Nanobody mutations at an interface with endoribonuclease YbeY

The nanobody covers a patch of Saganbacteria endoribonuclease YbeY where several strands meet a helix and adjoining loops. Aromatic and aliphatic side chains are mixed here with acidic groups on the strands and basic groups along the helix. All the structures and binding effects described here come from computation, and none has been measured.

Target sequence: MGMMKIFLNNKGQKNSQEEKIAGEEIKKEILKVLKTHKTEGELSITFGDGELLRKINKKYRKKNKTTDVLSFNLGDEKKIMGDIYISIPAAKKQAKEYNVSLKDELLRLAEHGTLHVLGYTHKEMGL

Starting nanobody: QVQLQESGGGLVQAGGSLRLSCAASGNIYIVIALGWYRQAPGKEREFVAAIFPLDTTLYADSVKGRFTISRDNAKNTVYLQMNSLKPEDTAVYYCASENGTYWGQGTQVTVSS

Modelled complex:
Amino acid sequence: MGMMKIFLNNKGQKNSQEEKIAGEEIKKEILKVLKTHKTEGELSITFGDGELLRKINKKYRKKNKTTDVLSFNLGDEKKIMGDIYISIPAAKKQAKEYNVSLKDELLRLAEHGTLHVLGYTHKEMGL
Amino acid sequence: QVQLQESGGGLVQAGGSLRLSCAASGNIYIVIALGWYRQAPGKEREFVAAIFPLDTTLYADSVKGRFTISRDNAKNTVYLQMNSLKPEDTAVYYCASENGTYWGQGTQVTVSS
């Protein structure tokens, strides 16, 4: 396994103890995904409110709608330099709709964003 | 269509500093993350630094603590401040958008011993 660094950030959200525990568990699970793909590099994951994602979409003249996850990669498939933004409010709504825990939905979104950084399409990700 | 134009390269002595600029023009509203890459003669191109939305930054280990990436949105320009330069930093430096969609032509940085 190559060198892999994952950084967790919270923006626009209070850090409850439950959310801090979920973040560390998500980091561990994302490392497993990256190990399976033999990926090196760095990945930043930011948990924020829907306003964060709306600001990004508005700033770049995308439609002003809140999404659940956005991801970017300035590395390559073997050595990623990625950035992922996850909406906590969208995750809470979706967790309720899917009858799963917030932790499980945040993990699903983080895995989705990670696969997107690795270059997978929505079809390959089952979306 | 976006055009990326690097500038600021040149010859500098080891230990010196340079600031590279990457000016974006055209339909810049479709570019939200930019990175710096470099390629030395006979070597593969390598990642140097990235700046993402809301100014999250990432750096290659070889340049951490010496290089700083920043953005001036009023000028649609991303900068790479390079301090404590070493001969191994000699390369053509390119800026590029995410997924390699748009690339600049490169600017030469040469660090003499």

At the start, the binder's CDR2 lies across target Phe72, Leu74, Met81, Asp83 and Tyr85, CDR1 reaches target Tyr60 and Arg61, and CDR3 pairs with the backbone of target Asn73. All mutations are in the binder, and each mutant is compared with the parent, meaning the best design so far.

The first mutant, p.Phe52Asn in CDR2, is predicted to weaken binding. The parent's phenylalanine rests against target Phe72, Leu74, Gly82 and Asp83, whereas the asparagine mutant cannot be placed reliably on the target. A small polar amide probably cannot replace the broad nonpolar face of the ring.

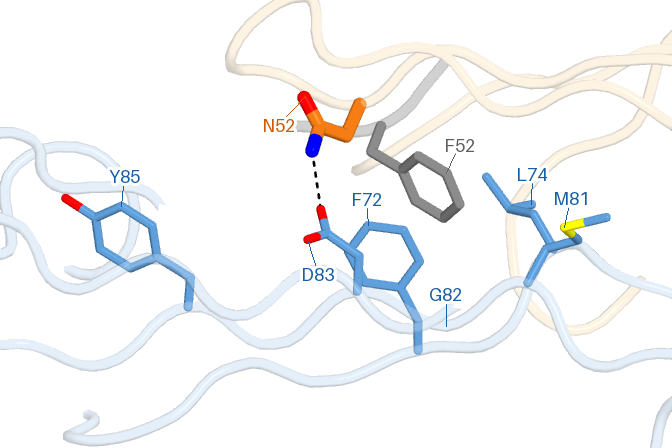
The p.Phe52Asn site, with the old side chain gray, the new one orange, and target residues including Phe72, Leu74 and Asp83 blue. Throughout, dashed lines are the polar contacts of just the one model drawn; a bond that most other predictions lack is treated as absent in the text.

With p.Thr56Leu, also in CDR2, predicted affinity is higher. Both side chains lie against target Asp83, while binder Asp61 loses its salt bridge to target Lys5 and binder Arg71 its hydrogen bond to target Tyr60. Leucine may bury more surface, but the contacts do not explain the gain. This mutant becomes the parent.

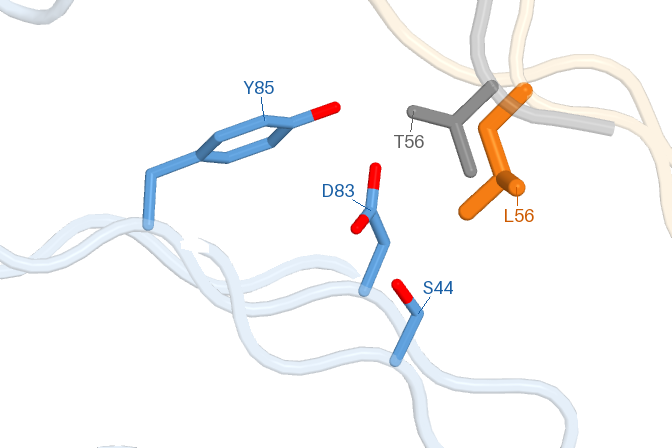
Mutation p.Thr56Leu beside target Ser44, Asp83 and Tyr85.

Combining p.Leu54Arg in CDR2 with p.Glu98Phe and p.Asn99Lys in CDR3 is predicted to weaken binding greatly. In the parent, Leu54 sits among target Leu52, Ile56 and Tyr85, Glu98 grazes target Phe72 through Leu74, and Asn99 makes the backbone hydrogen bond to target Asn73. No dependable complex emerges. A charge in the nonpolar cluster could be costly, though the mutations cannot be judged separately.

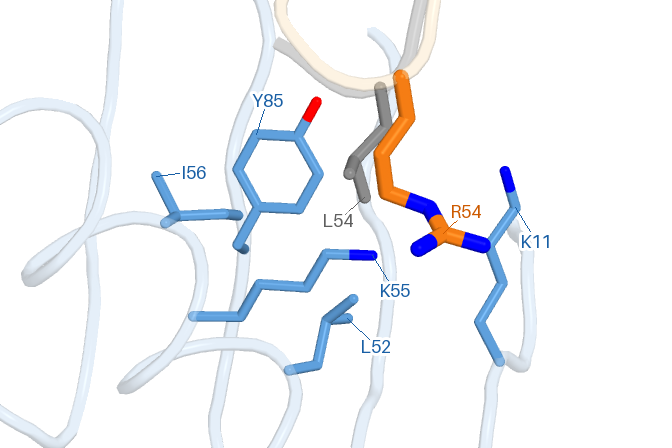
Mutation p.Leu54Arg laid onto the parent's pose, with target Leu52, Lys55, Ile56 and Tyr85.

Predicted affinity for p.Gly35Thr, in CDR1, is much lower. The glycine only brushes target Leu74, and the mutant has no well-defined binding mode. A branched side chain may crowd this spot or disturb the nanobody's own packing.

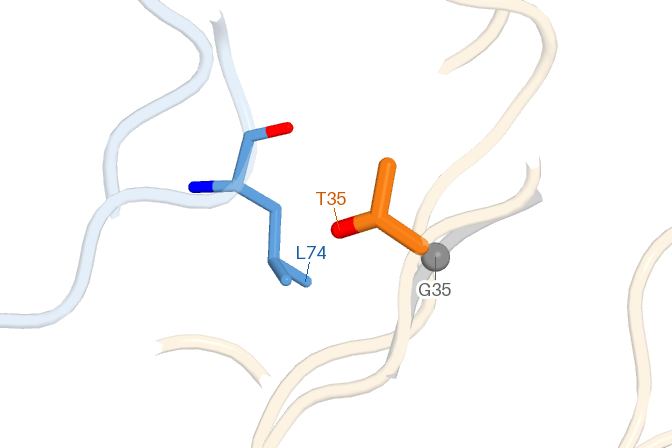
Mutation p.Gly35Thr overlaid on the parent's pose near target Leu74.

The CDR2 mutation p.Leu54Val lowers predicted affinity sharply. Leucine reaches target Leu52, Ile56 and Tyr85, but with valine the binder's placement becomes uncertain. Valine is still hydrophobic, only shorter and branched nearer the backbone, which suggests that this patch needs reach and shape as well as nonpolar character.

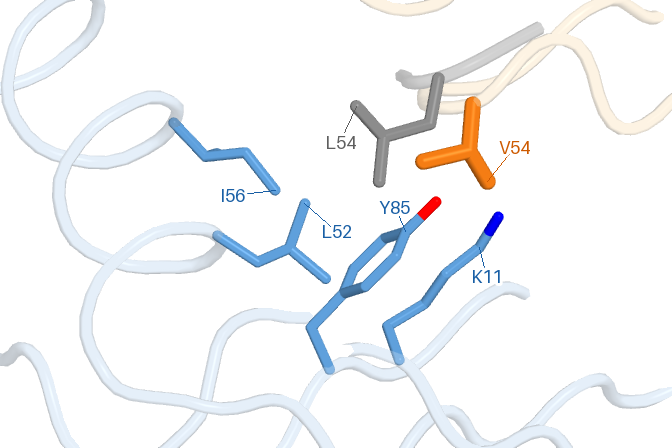
Mutation p.Leu54Val with target Leu52, Ile56 and Tyr85.

A mutant joining the CDR2 reversion p.Leu56Thr to p.Glu98Asp and p.Asn99Gly in CDR3 has lower predicted affinity. Where leucine pressed against target Asp83, threonine only skims it and target Tyr85. Binder Asp98 meets target Leu74 more fully than glutamate did, and Gly99 keeps the bond to target Asn73, which needs no side chain. The reversion plausibly contributes, since it undoes an earlier gain.

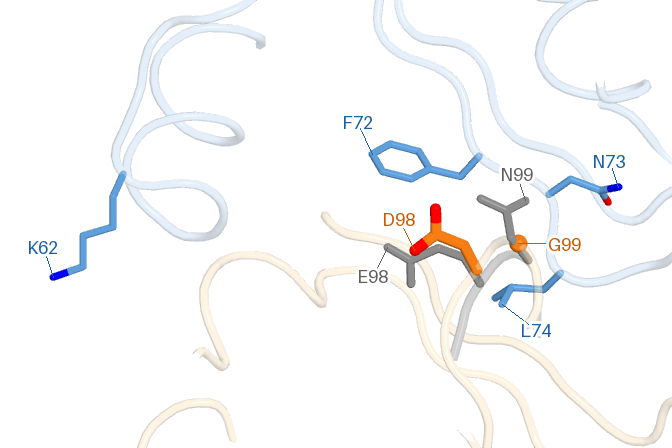
Mutations p.Glu98Asp and p.Asn99Gly near target Phe72, Asn73 and Leu74.

Introducing p.Ala50Trp into CDR2 is predicted to weaken binding severely. The alanine methyl touches target Leu74 directly, and the tryptophan mutant finds no convincing fit. There is probably too little room for an indole.

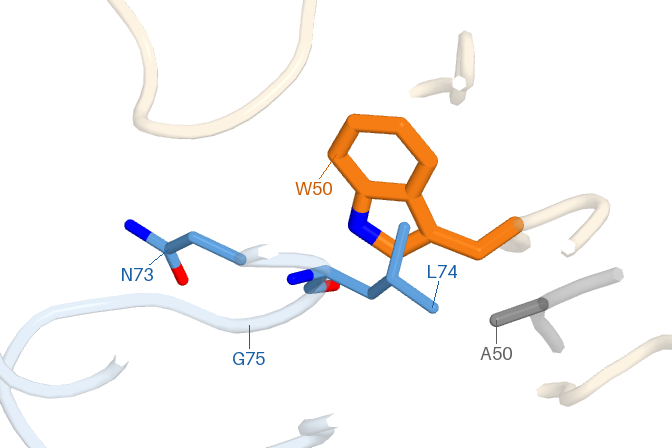
Mutation p.Ala50Trp beside target Asn73, Leu74 and Gly75.

Together, p.Ile32Leu and p.Ala33Thr in CDR1 and p.Leu56Tyr in CDR2 give much lower predicted affinity. The parent sets Ile32 against target Tyr60 and Phe72, Ala33 against target Leu74, and Leu56 against target Asp83. The mutant's arrangement is unresolved. Altered branching and extra bulk may spoil the fit, but no single mutation can be blamed.

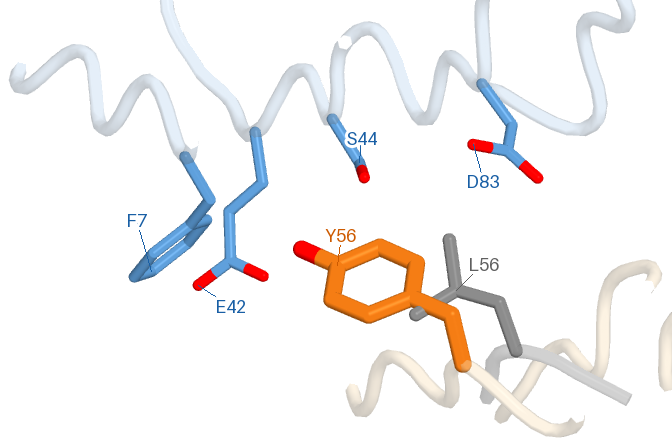
Mutation p.Leu56Tyr with target Phe7, Glu42, Ser44 and Asp83.

In CDR3, p.Glu98Trp is predicted to weaken binding greatly. Glutamate makes only glancing contact with target Phe72, Asn73 and Leu74, and tryptophan leaves no trustworthy model of the complex. Light contact need not mean spare room, and losing the charge could also matter.

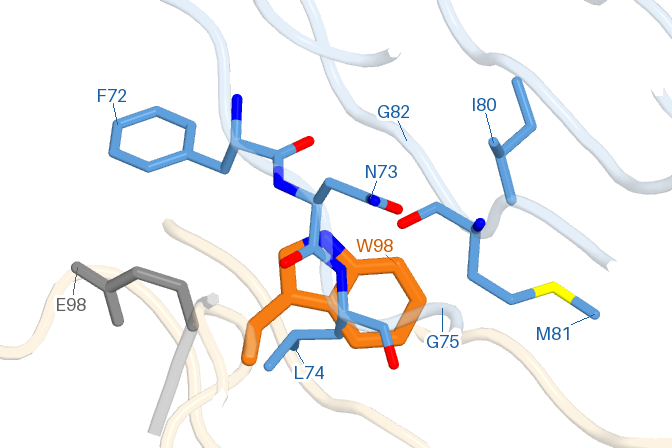
Mutation p.Glu98Trp laid onto the parent's pose, with target Phe72, Asn73, Leu74 and Met81.

Further along CDR3, p.Gly100Leu is predicted to strengthen binding. Glycine has no lasting target contact, whereas leucine settles against target Leu74, probably burying more nonpolar surface. Binder Ile32 also picks up target Lys62, and binder Arg71 regains its hydrogen bond to target Tyr60. The parent now carries Leu56 and Leu100.

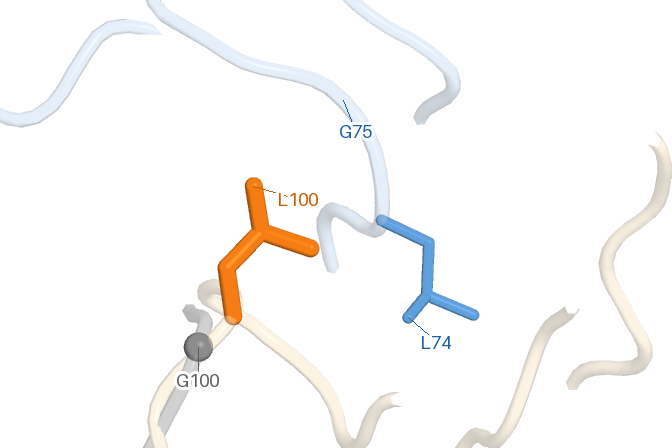
Mutation p.Gly100Leu beside target Leu74 and Gly75.

With p.Leu58Lys in CDR2, predicted affinity is essentially unchanged. Lysine preserves leucine's contact with target Met81, adding packing and a salt bridge with target Glu42 and a hydrogen bond to target Ser44. However, the contacts just gained by binder Ile32 and Arg71 disappear. Those losses, or the cost of stripping water from the charges, may cancel the benefit. The parent is retained.

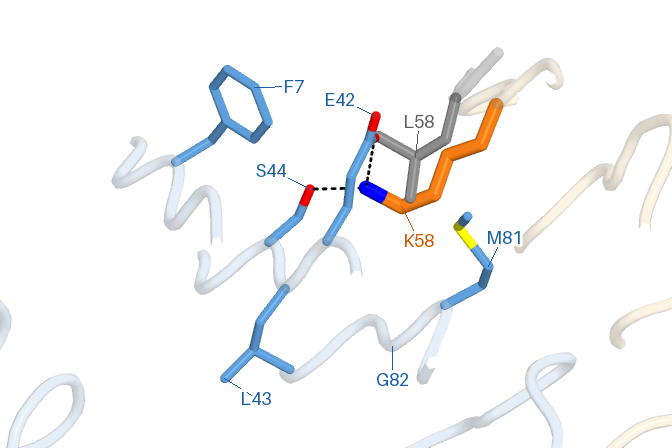
Mutation p.Leu58Lys with target Glu42, Ser44 and Met81.

Adding a hydroxyl in CDR2 through p.Phe52Tyr lowers predicted affinity. The ring still meets target Phe72, Leu74 and Asp83 and gains a hydrogen bond to the backbone of target Met81, but it leaves target Gly82, and binder Arg71 loses its bond to target Tyr60. Accommodating the hydroxyl may cost more than the new bond returns.

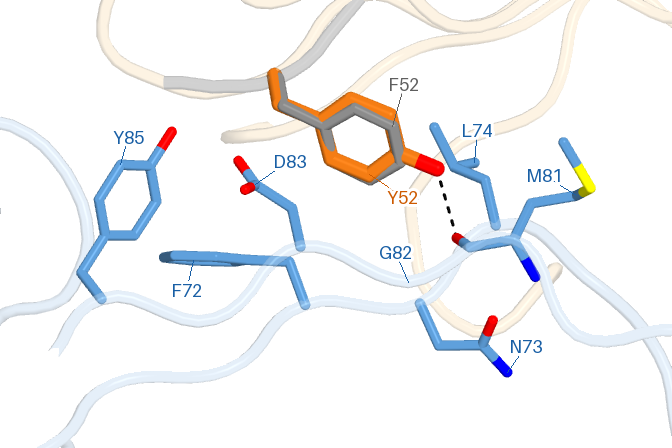
Mutation p.Phe52Tyr among target Phe72, Leu74, Met81, Gly82 and Asp83.

The combination of p.Ala33Pro in CDR1, p.Leu58Lys in CDR2 and p.Ala96Val in CDR3 is predicted to strengthen binding. Proline keeps alanine's contact with target Leu74 and adds target Phe72. Lysine again engages target Glu42, Ser44 and Met81, while valine, like the alanine before it, hardly reaches target Leu74.

Elsewhere, binder Tyr29 moves from target Arg61 to Lys62, and binder Ile30 gains target Lys59 and Tyr60. Binder Ile32 gives up target Lys62, and binder Phe52 gives up target Leu74. Since the lysine alone was neutral, proline may help by shaping CDR1, but its effect is not isolated. All three mutations pass into the parent.

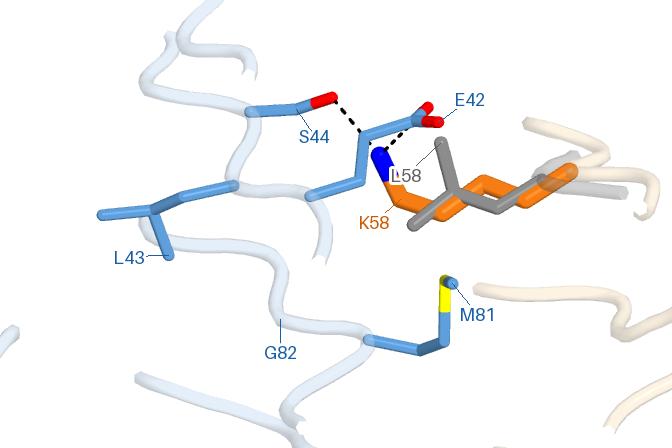
Mutation p.Leu58Lys near target Glu42, Leu43, Ser44 and Met81.

The CDR1 mutation p.Ile28Met leaves predicted affinity about where it was. Neither side chain holds a steady contact with the target, so exchanging one hydrophobic residue for another presumably matters little here. The parent keeps isoleucine.

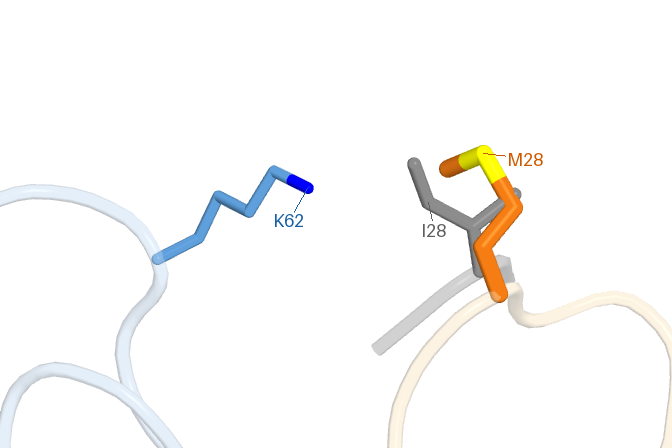
Mutation p.Ile28Met shown with target Lys62.

For p.Ala50Phe in CDR2, predicted affinity is far lower. The ring retains alanine's contact with target Leu74 and extends to target Met81. Yet binder Ile30 leaves target Lys59, binder Lys58 loses its packing against target Glu42, and the salt bridge from binder Asp61 to target Lys5, present again in the parent, breaks. As with tryptophan, bulk here seems to unsettle the wider interface.

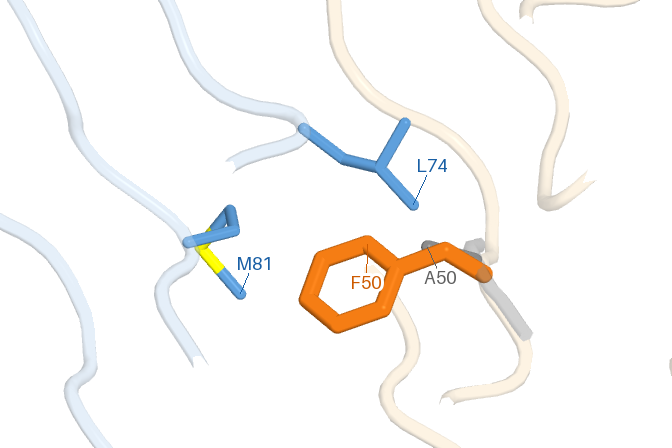
Mutation p.Ala50Phe beside target Leu74 and Met81.

A mutant carrying p.Phe52Ile and p.Leu54Tyr in CDR2 with p.Ser97Lys in CDR3 is predicted to bind much more weakly. The parent's Phe52 covers target Phe72, Asn73, Met81 and Asp83, its Leu54 meets target Leu52, Ile56 and Tyr85, and its Ser97 grazes target Leu74. The mutant cannot be positioned with confidence. Both CDR2 sites were sensitive to single mutations, though the lysine may also contribute.

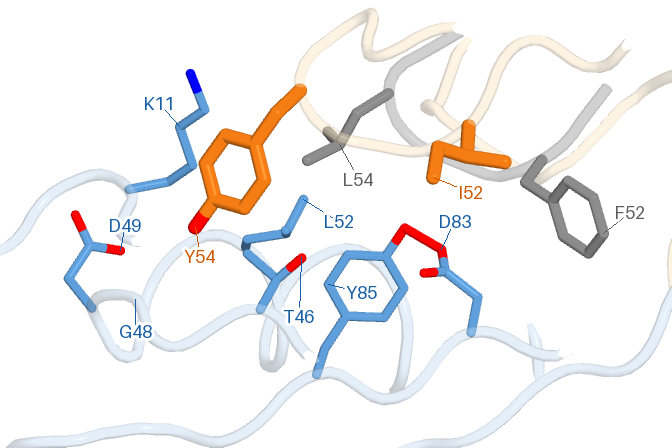
Mutations p.Leu54Tyr and p.Phe52Ile with target Leu52, Asp83 and Tyr85.

Making p.Gly35Ser in CDR1, p.Leu56Asn in CDR2 and p.Leu100Asp in CDR3 lowers predicted affinity steeply. Serine contacts target Leu74 more closely than glycine, and asparagine trades packing on target Asp83 for hydrogen bonds to it and target Ser44. Binder Leu100, which in this parent lies on target Gly75 and Asp76, gives way to an aspartate with no stable partner, perhaps through charge repulsion.

Although binder Phe52 recovers target Leu74, binder Leu54 loses target Ile56, and both the salt bridge from binder Lys58 and the backbone bond from binder Asn99 break. The damage is widespread and cannot be assigned to one mutation.

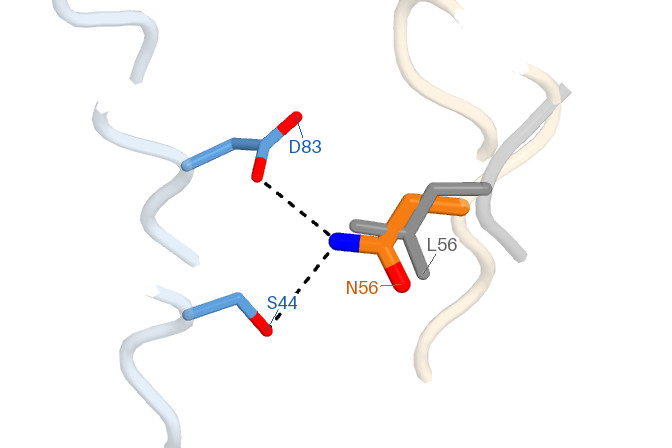
Mutation p.Leu56Asn beside target Ser44 and Asp83.

With p.Ile30His in CDR1, p.Ala50Leu in CDR2 and p.Ser97Gly in CDR3, predicted affinity is much lower. Histidine abandons target Lys59 and Tyr60, leucine adds target Met81 to alanine's Leu74 contact, and glycine stays as marginal to target Leu74 as serine was. Binder Tyr29 and Phe52 gain contacts, but binder Leu56 leaves target Asp83. Packing from binder Lys58 to target Glu42 and the salt bridge from binder Asp61 are lost just as with p.Ala50Phe, hinting that crowding at position 50 is part of the cause.

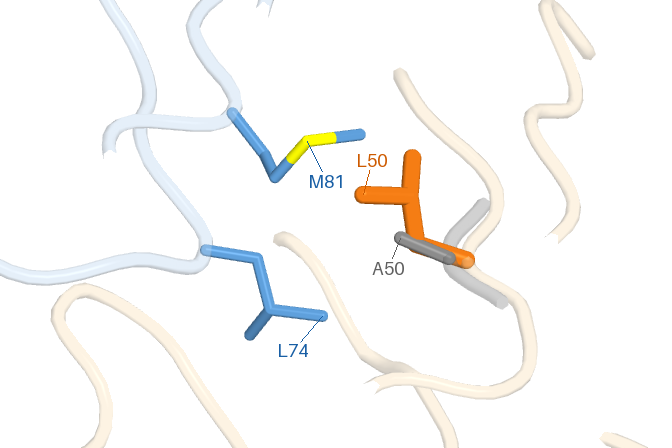
Mutation p.Ala50Leu with target Leu74 and Met81.

The set of p.Leu34Tyr in CDR1, p.Pro53Leu in CDR2 and p.Glu98Asp in CDR3 is predicted to weaken binding. Either residue at binder position 34 only brushes target Leu74. Proline nestles against target Ile56, Tyr60, Phe72 and Tyr85, its backbone hydrogen bonding to Tyr85, whereas leucine meets target Leu52, Leu70, Phe72 and Asp83, and the bond moves to Asp83. In this parent, Glu98 forms a salt bridge with target Arg61, which the shorter aspartate fails to make. CDR1 contacts also shift, with binder Ile30 leaving target Lys59 and binder Ile32 leaving target Tyr60. Several of these changes could share responsibility.

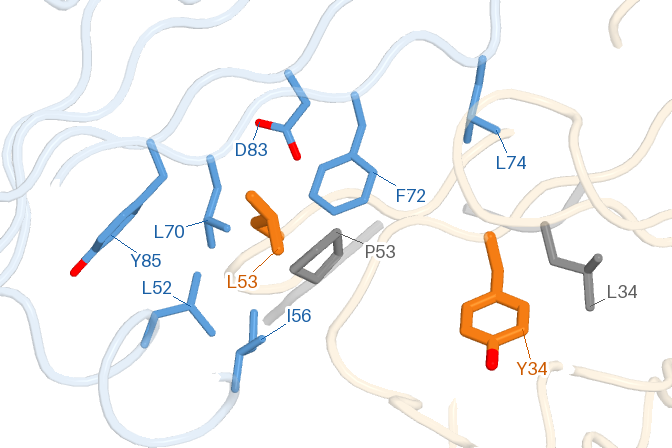
Mutations p.Pro53Leu and p.Leu34Tyr with target Ile56, Phe72, Leu74, Asp83 and Tyr85.

The best design overall carries p.Ala33Pro, p.Thr56Leu, p.Leu58Lys, p.Ala96Val and p.Gly100Leu. Its predicted affinity is far higher than that of the starting nanobody, and its interface is modelled with confidence.

Final nanobody: QVQLQESGGGLVQAGGSLRLSCAASGNIYIVIPLGWYRQAPGKEREFVAAIFPLDLTKYADSVKGRFTISRDNAKNTVYLQMNSLKPEDTAVYYCVSENLTYWGQGTQVTVSS

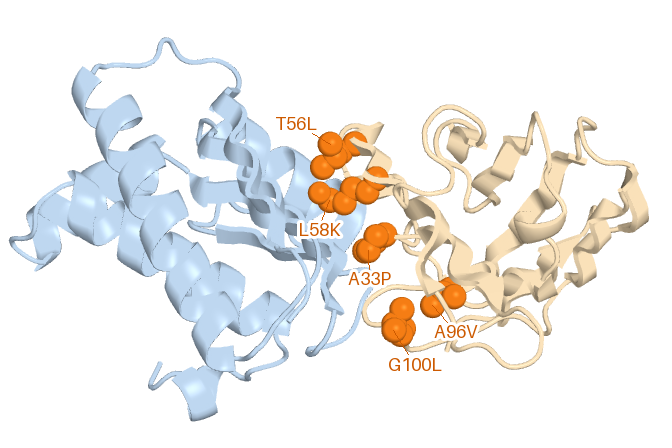
The whole final complex, with the target pale blue, the binder pale orange and side chains that differ from the start as orange spheres.

On this target, the predictions favor a closely fitted nonpolar centre. Binder Phe52, Pro53 and Leu54 supply an unsubstituted aromatic ring, a compact proline and a full-length leucine over target Phe72, Tyr85 and the helix, with binder Ile30, Ile32 and Pro33 extending the cover. Leucine is favored at binder positions 56 and 100. Around this centre, binder Tyr37 and Asn99 hydrogen bond to the target backbone, while binder Lys58, Asp61 and Glu98 pair with target Glu42, Lys5 and Arg61, respectively. Binder Pro33, Lys58 and Val96 are supported only as a group.

The predictions also favor keeping binder Gly35 and Ala50 small beside target Leu74. They argue against shortening binder Leu54, putting a large aromatic at position 98, or giving up well-fitted packing for an extra hydrogen bond.